# Interface changes in an antibody Fv designed against Arabidopsis prolyl 4-hydroxylase 6

The starting design is an antibody Fv that sits mainly on loops of the Fe2OG dioxygenase domain of probable prolyl 4-hydroxylase 6 from *Arabidopsis thaliana*. All structures and binding effects here are model predictions, and experiments might show otherwise.

Target: NGEALQILHYENGQKYDPHFDYFYDKKALELGGHRIATVLMYLSNVTKGGETVFPNWKGKTPQLKDDSWSKCAKQGYAVKPRKGDALLFFNLHLNGTTDPNSLHGSCPVIEGEKWSATRWIHV

Starting design: VH: QVQLVQSGAEVKKPGASVKVSCKASGYTDDDNYIHWVRQAPGQGLEWMGYIFENSYWTKYHQNFKDRVTMTRDTSISTAYMELSRLRSDDTAVYYCARDIGDTGGNHAFDYWGQGTTVTVSS VL: DIVMSQSPSSLSASVGDRVTITCKSSQSLYNSQFGGQELAWYQQKPGKSPKLLIYWASDLQSGVPDRFSGSGSGTDFTLTISSLQPEDFATYYCQQGLNGHTFGQGTKLEIK

Numbering is sequential along each chain, and binder residues are marked VH or VL. Four aromatic residues, VH Y33, Y50, F52 and W57, gather around target D17 and P18, while CDR-H3 meets target Y22 and Y24. VL Q33 lies against target Y16 and W120, and VL W56 against target Y24 and D25.

## 1. VH F52W + VL S32H

VH F52 rests on target P18 and L103, and VL S32 makes a backbone hydrogen bond to target Q6. The pair probably impairs binding severely, and the starting design is kept. No reliable pose emerges. Tryptophan may be too bulky here, but either change could be responsible.

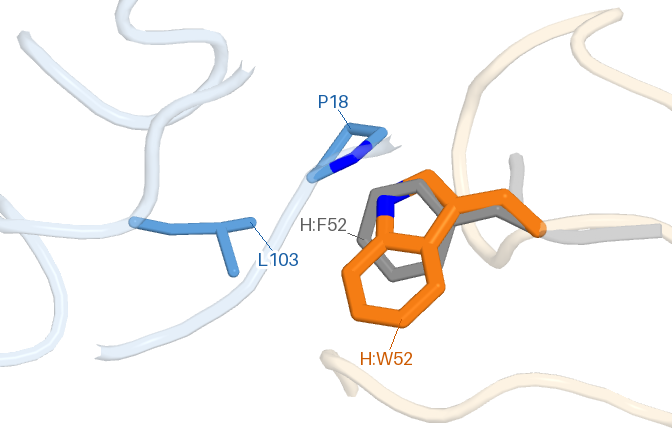
VH F52W is overlaid on the earlier pose, with the old side chain gray, the new one orange and target P18 and L103 blue. Dashes in these pictures mark polar contacts in a single prediction; the text goes by what most predictions agree on, which may be fewer bonds.

## 2. VH D102L

VH D102, in CDR-H3, makes a backbone hydrogen bond to target Y22. With leucine in place, the binder is predicted to outperform the starting design, and the change is carried forward. Leucine lies against target F20, and their backbones share a hydrogen bond. This aromatic stretch probably suits a nonpolar side chain better than a carboxylate, which is costly to remove from water.

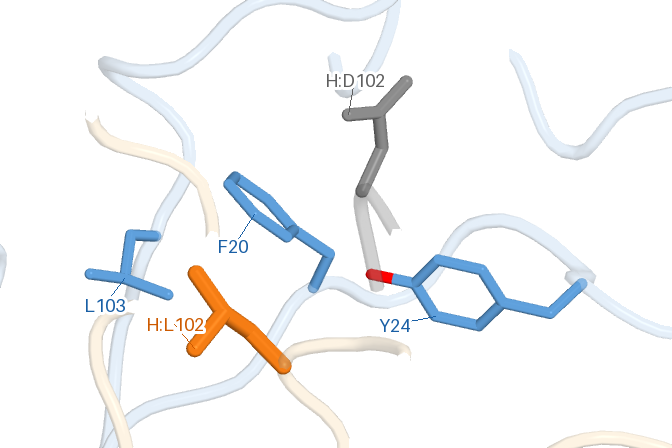
VH D102L appears with target F20, Y24 and L103, the old binder overlaid on the new pose.

## 3. VH D29F + VL G35L

VH D29, in CDR-H1, has no lasting target contact, while VL G35, in CDR-L1, grazes target F23, D25 and A28. This candidate is predicted to perform worse than the best design so far and is dropped. Neither new side chain finds a steady partner, and the pose shifts, losing hydrogen bonds to target K15, D17 and F20. Replacing glycine may crowd or stiffen the loop, though the two effects are not separated.

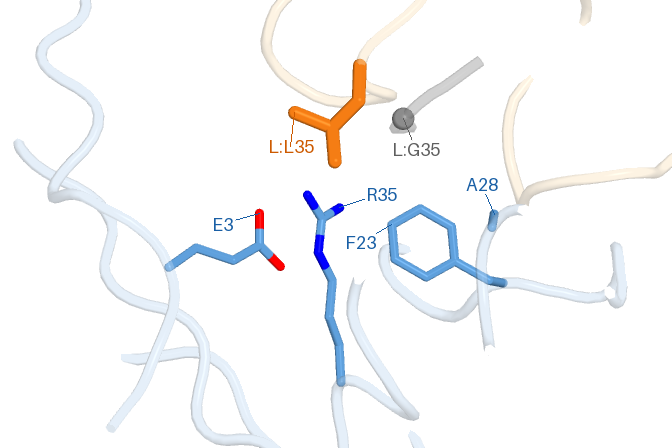
VL G35L is shown with target E3, F23, A28 and R35.

## 4. VL Q33H

VL Q33, in CDR-L1, touches target Y16 and W120, with a hydrogen bond to target D21 and a backbone one to target R35. Predicted binding with VL Q33H holds, and the best design so far stands. Histidine keeps these contacts and adds packing and a hydrogen bond with target H19. However, VH L102 loses target F20, which may offset the additions.

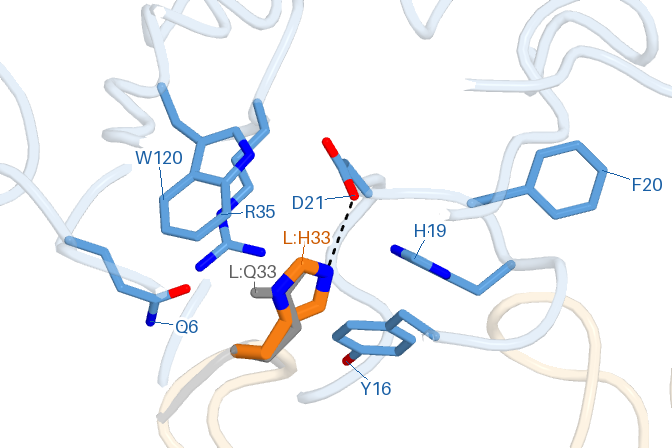
VL Q33H is shown among target Y16, H19, F20, D21, R35 and W120.

## 5. VH E53P + VL D59N

VH E53, in CDR-H2, brushes target P55 and N56, and VL D59, in CDR-L2, sits near the similarly charged target D25. The binding prediction for the pair is a large loss, so neither is kept. The binder has no dependable placement. Removing a repulsion should help in principle, and proline may distort CDR-H2, but neither change is tested alone.

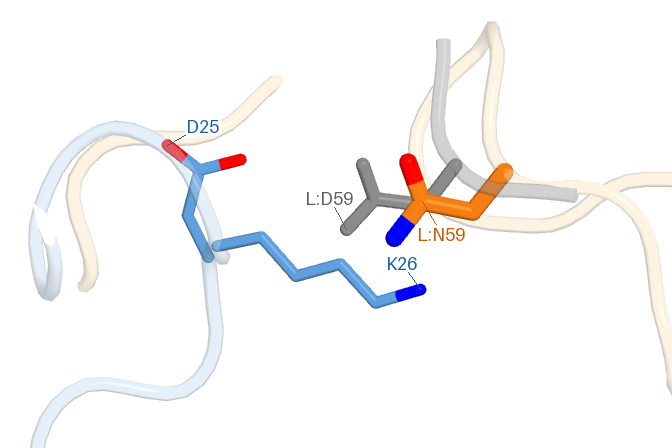
VL D59N is shown beside target D25 and K26.

## 6. VH L102N

VH L102 holds target F20 through packing and a backbone hydrogen bond. With asparagine, the binder is expected to grip the target far worse, so leucine stays. The pose is uncertain. The result fits a preference for nonpolar side chains here, although the contacts do not explain so large a drop.

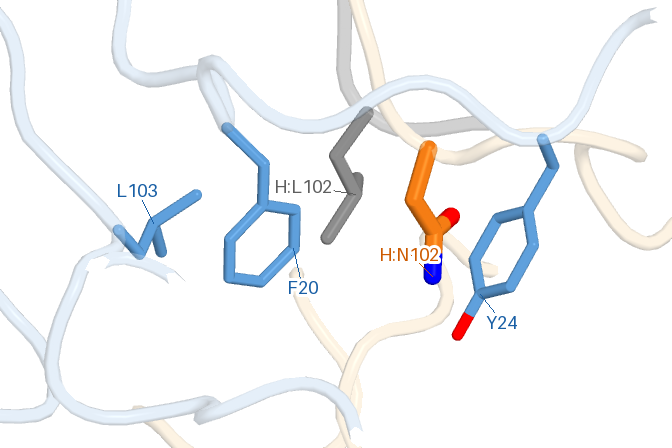
VH L102N is shown with target F20, Y24 and L103.

## 7. VH Y50F + VL D59K

VH Y50, in CDR-H2, hydrogen-bonds to target D17, and VL D59 lies near target D25. The pair probably impairs binding greatly and is discarded. No trustworthy pose results. Lysine could complement target D25, but phenylalanine lacks the hydroxyl for bonding to target D17. This candidate alone cannot assign the loss.

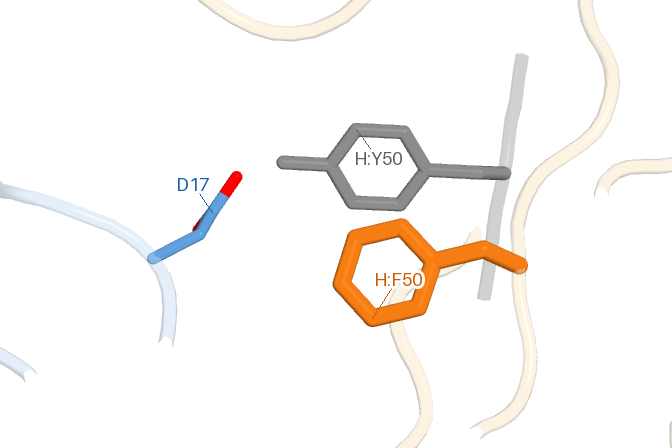
VH Y50F is shown beside target D17.

## 8. VH Y56R + VL S58V

In the best design so far, VH Y56 leans on target helix residues C72 and Q75, and VL S58 hydrogen-bonds to target K27. With both changes in place, the binder is predicted to underperform that design, and neither is retained. Neither new residue engages the target steadily. In a shifted pose, VH K59 gains a salt bridge to target D17 but nears the positive target K15, while VH Y50 and T58 lose their hydrogen bonds. The replaced residues may help hold the binder in register.

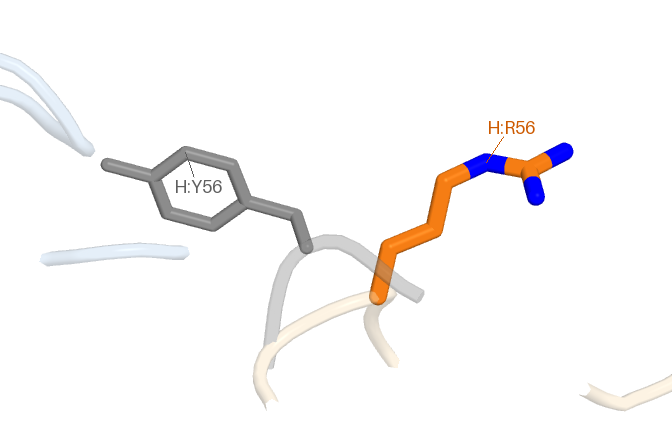
VH Y56R is shown with the old binder overlaid on the new pose and no target residue near enough to draw.

## 9. VH Y50F

This change removes only the VH Y50 hydroxyl, the partner of target D17. The candidate is predicted to perform far worse than the best design so far, and tyrosine stays. No clear pose remains, suggesting that this hydrogen bond anchors the interface. The change would suffice to explain candidate 7, leaving the effect of VL D59K unknown.

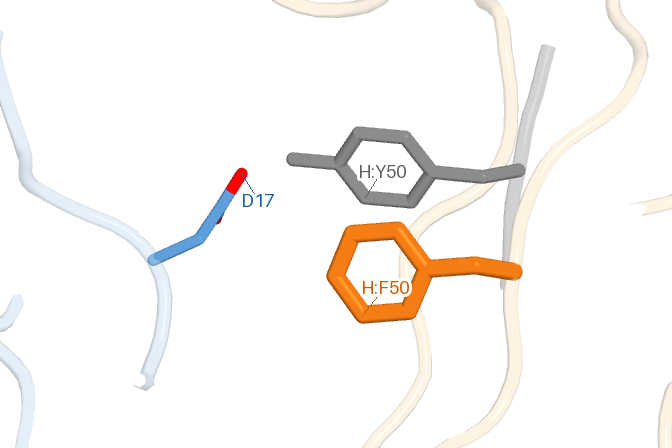
The single change VH Y50F is shown with target D17.

## 10. VH F52Y + VL G36Y

VH F52 contacts target P18 and L103, whereas VL G36 has no persistent target partner. Computed binding worsens sharply with the pair, which is set aside. The model cannot place the binder reliably. A hydroxyl may fit poorly against this nonpolar patch, or a large ring in place of glycine may disturb CDR-L1.

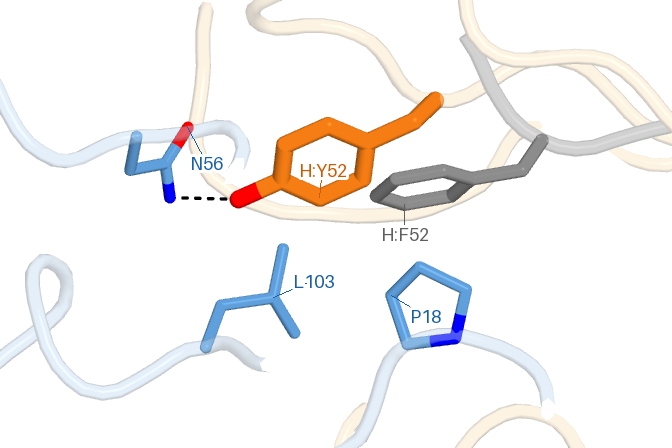
VH F52Y is shown with target P18, N56 and L103.

## 11. VH L102M

VH L102, the partner of target F20, becomes the more flexible methionine. The binding prediction is essentially no change, and leucine is retained. Methionine settles against target Y24 instead, without the backbone bond. Across the four residues tried here, nonpolar character seems to matter more than any single contact.

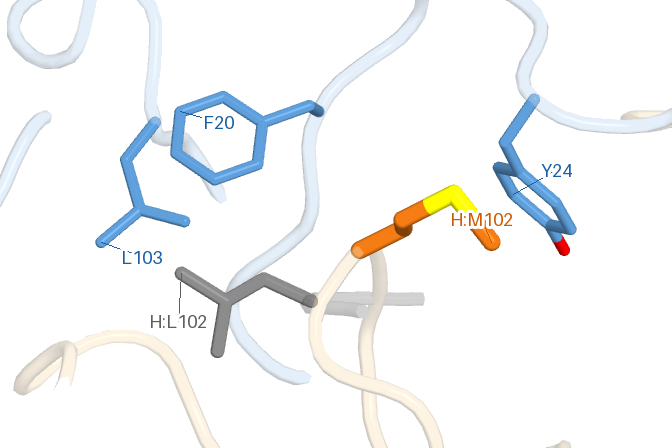
VH L102M is shown with target F20, Y24 and L103.

## 12. VL F34L

VL F34, in CDR-L1, lightly contacts target Y16, H19, F20, Y22, F23, A28 and R35. With leucine, the binder is expected to grip the target much less well, so phenylalanine remains. No convincing pose is found. The ring may fill a largely aromatic hollow where light contacts add up.

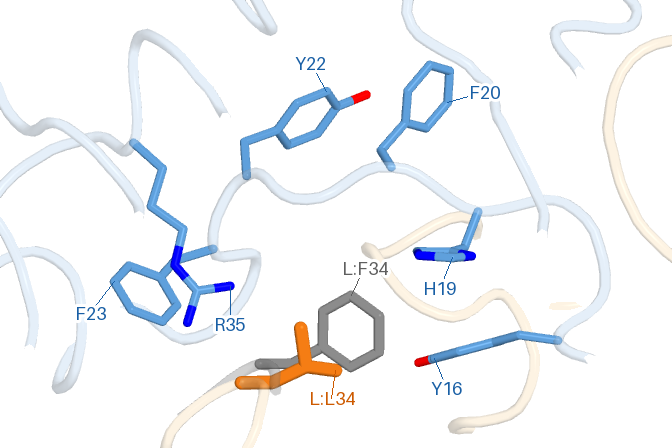
VL F34L is overlaid on the earlier pose among target Y16, H19, F20, Y22, F23 and R35.

## 13. VH Y33H

VH Y33, in CDR-H1, lies against target D17 and hydrogen-bonds to the backbone of target P18. Histidine probably impairs binding severely and is not adopted. The pose is unresolved. The shorter side chain may be unable to provide both the packing and the bond.

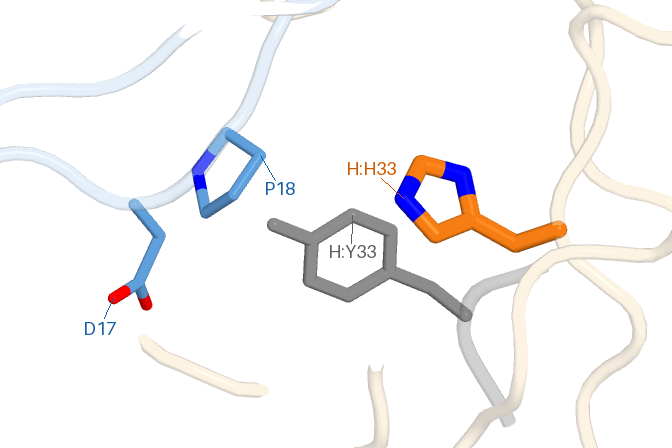
VH Y33H is shown beside target D17 and P18.

## 14. VH S55I + VL Q33H

VH S55, in CDR-H2, has no stable target contact, while VL Q33 engages target Y16, D21, R35 and W120. With both changes in place, the binder is predicted to outperform the best design so far by a wide margin, and both are carried forward.

Isoleucine nestles against target P55 and Q75. Histidine keeps the glutamine's contacts, packs against target H19 and adds hydrogen bonds to target Y16 and H19. VH N54 and Y56 gain hydrogen bonds to target N56 and Q75, respectively, although VH L102 loses its backbone bond. Since VL Q33H alone is about neutral, the isoleucine probably drives the gain by seating CDR-H2, possibly in cooperation with the histidine.

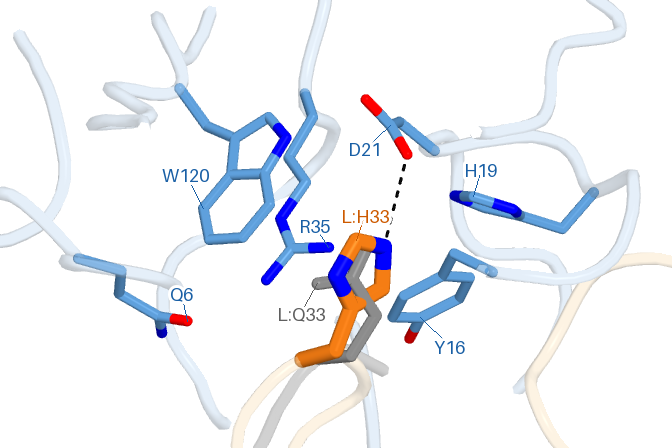
VL Q33H is shown among target Q6, Y16, H19, D21, R35 and W120.

## 15. VH K59V

VH K59, in CDR-H2, only skims target K15. The valine form is predicted to perform far worse than the best design so far, and lysine is kept. Valine scarcely reaches target D17, and the binder shifts, pulling VH Y33 and Y50 off that residue. Lysine may support this cluster indirectly, since its own contacts do not explain the loss.

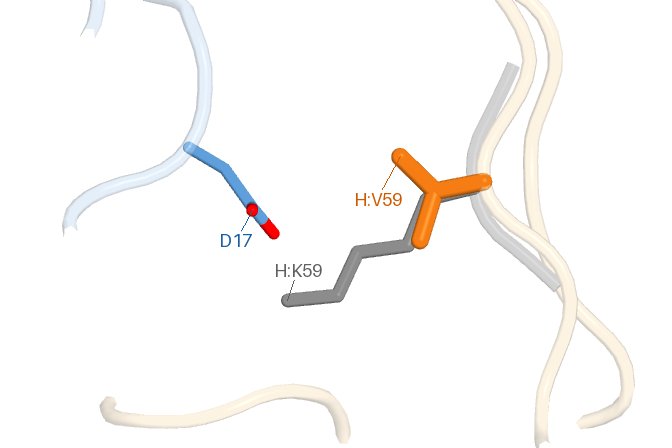
VH K59V appears with target D17, the old binder overlaid on the new pose.

## The final design and what the target favors

The best design overall is candidate 14, carrying VH S55I + VH D102L + VL Q33H. It is predicted to bind far better than the start, with a confidently modelled interface.

Final design: VH: QVQLVQSGAEVKKPGASVKVSCKASGYTDDDNYIHWVRQAPGQGLEWMGYIFENIYWTKYHQNFKDRVTMTRDTSISTAYMELSRLRSDDTAVYYCARDIGLTGGNHAFDYWGQGTTVTVSS VL: DIVMSQSPSSLSASVGDRVTITCKSSQSLYNSHFGGQELAWYQQKPGKSPKLLIYWASDLQSGVPDRFSGSGSGTDFTLTISSLQPEDFATYYCQQGLNGHTFGQGTKLEIK

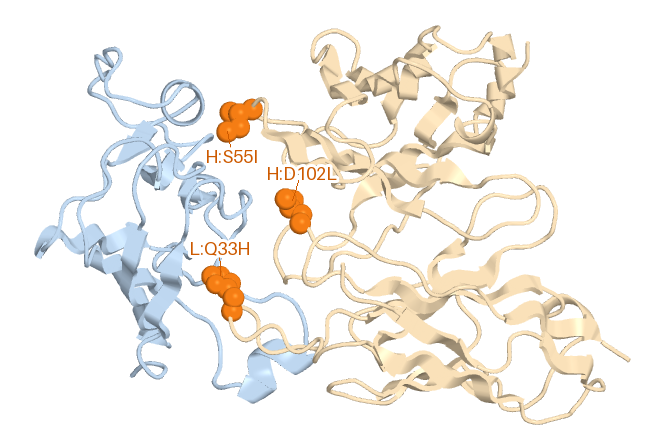
The final complex shows the target in pale blue, the binder in pale orange and the changed side chains as orange spheres.

The predictions favor an aromatic cluster around target D17 and P18, with hydrogen-bonding tyrosines at VH 33 and 50 alongside VH F52 and W57. They also favor nonpolar side chains nearby: leucine or methionine at VH 102, and isoleucine at VH 55, tested only together with VL H33. In CDR-L1, VL 33 accepts glutamine or histidine as a hydrogen-bonding partner, and VL 34 prefers phenylalanine to leucine.

The predictions argue against trimming either tyrosine, placing aspartate or asparagine at VH 102, or treating lightly contacting residues such as VL F34 and VH K59 as expendable. Larger rings at VH 52, proline at VH 53, arginine at VH 56 and bulky replacements for the CDR-L1 glycines also look unfavorable, though that evidence comes only from paired changes.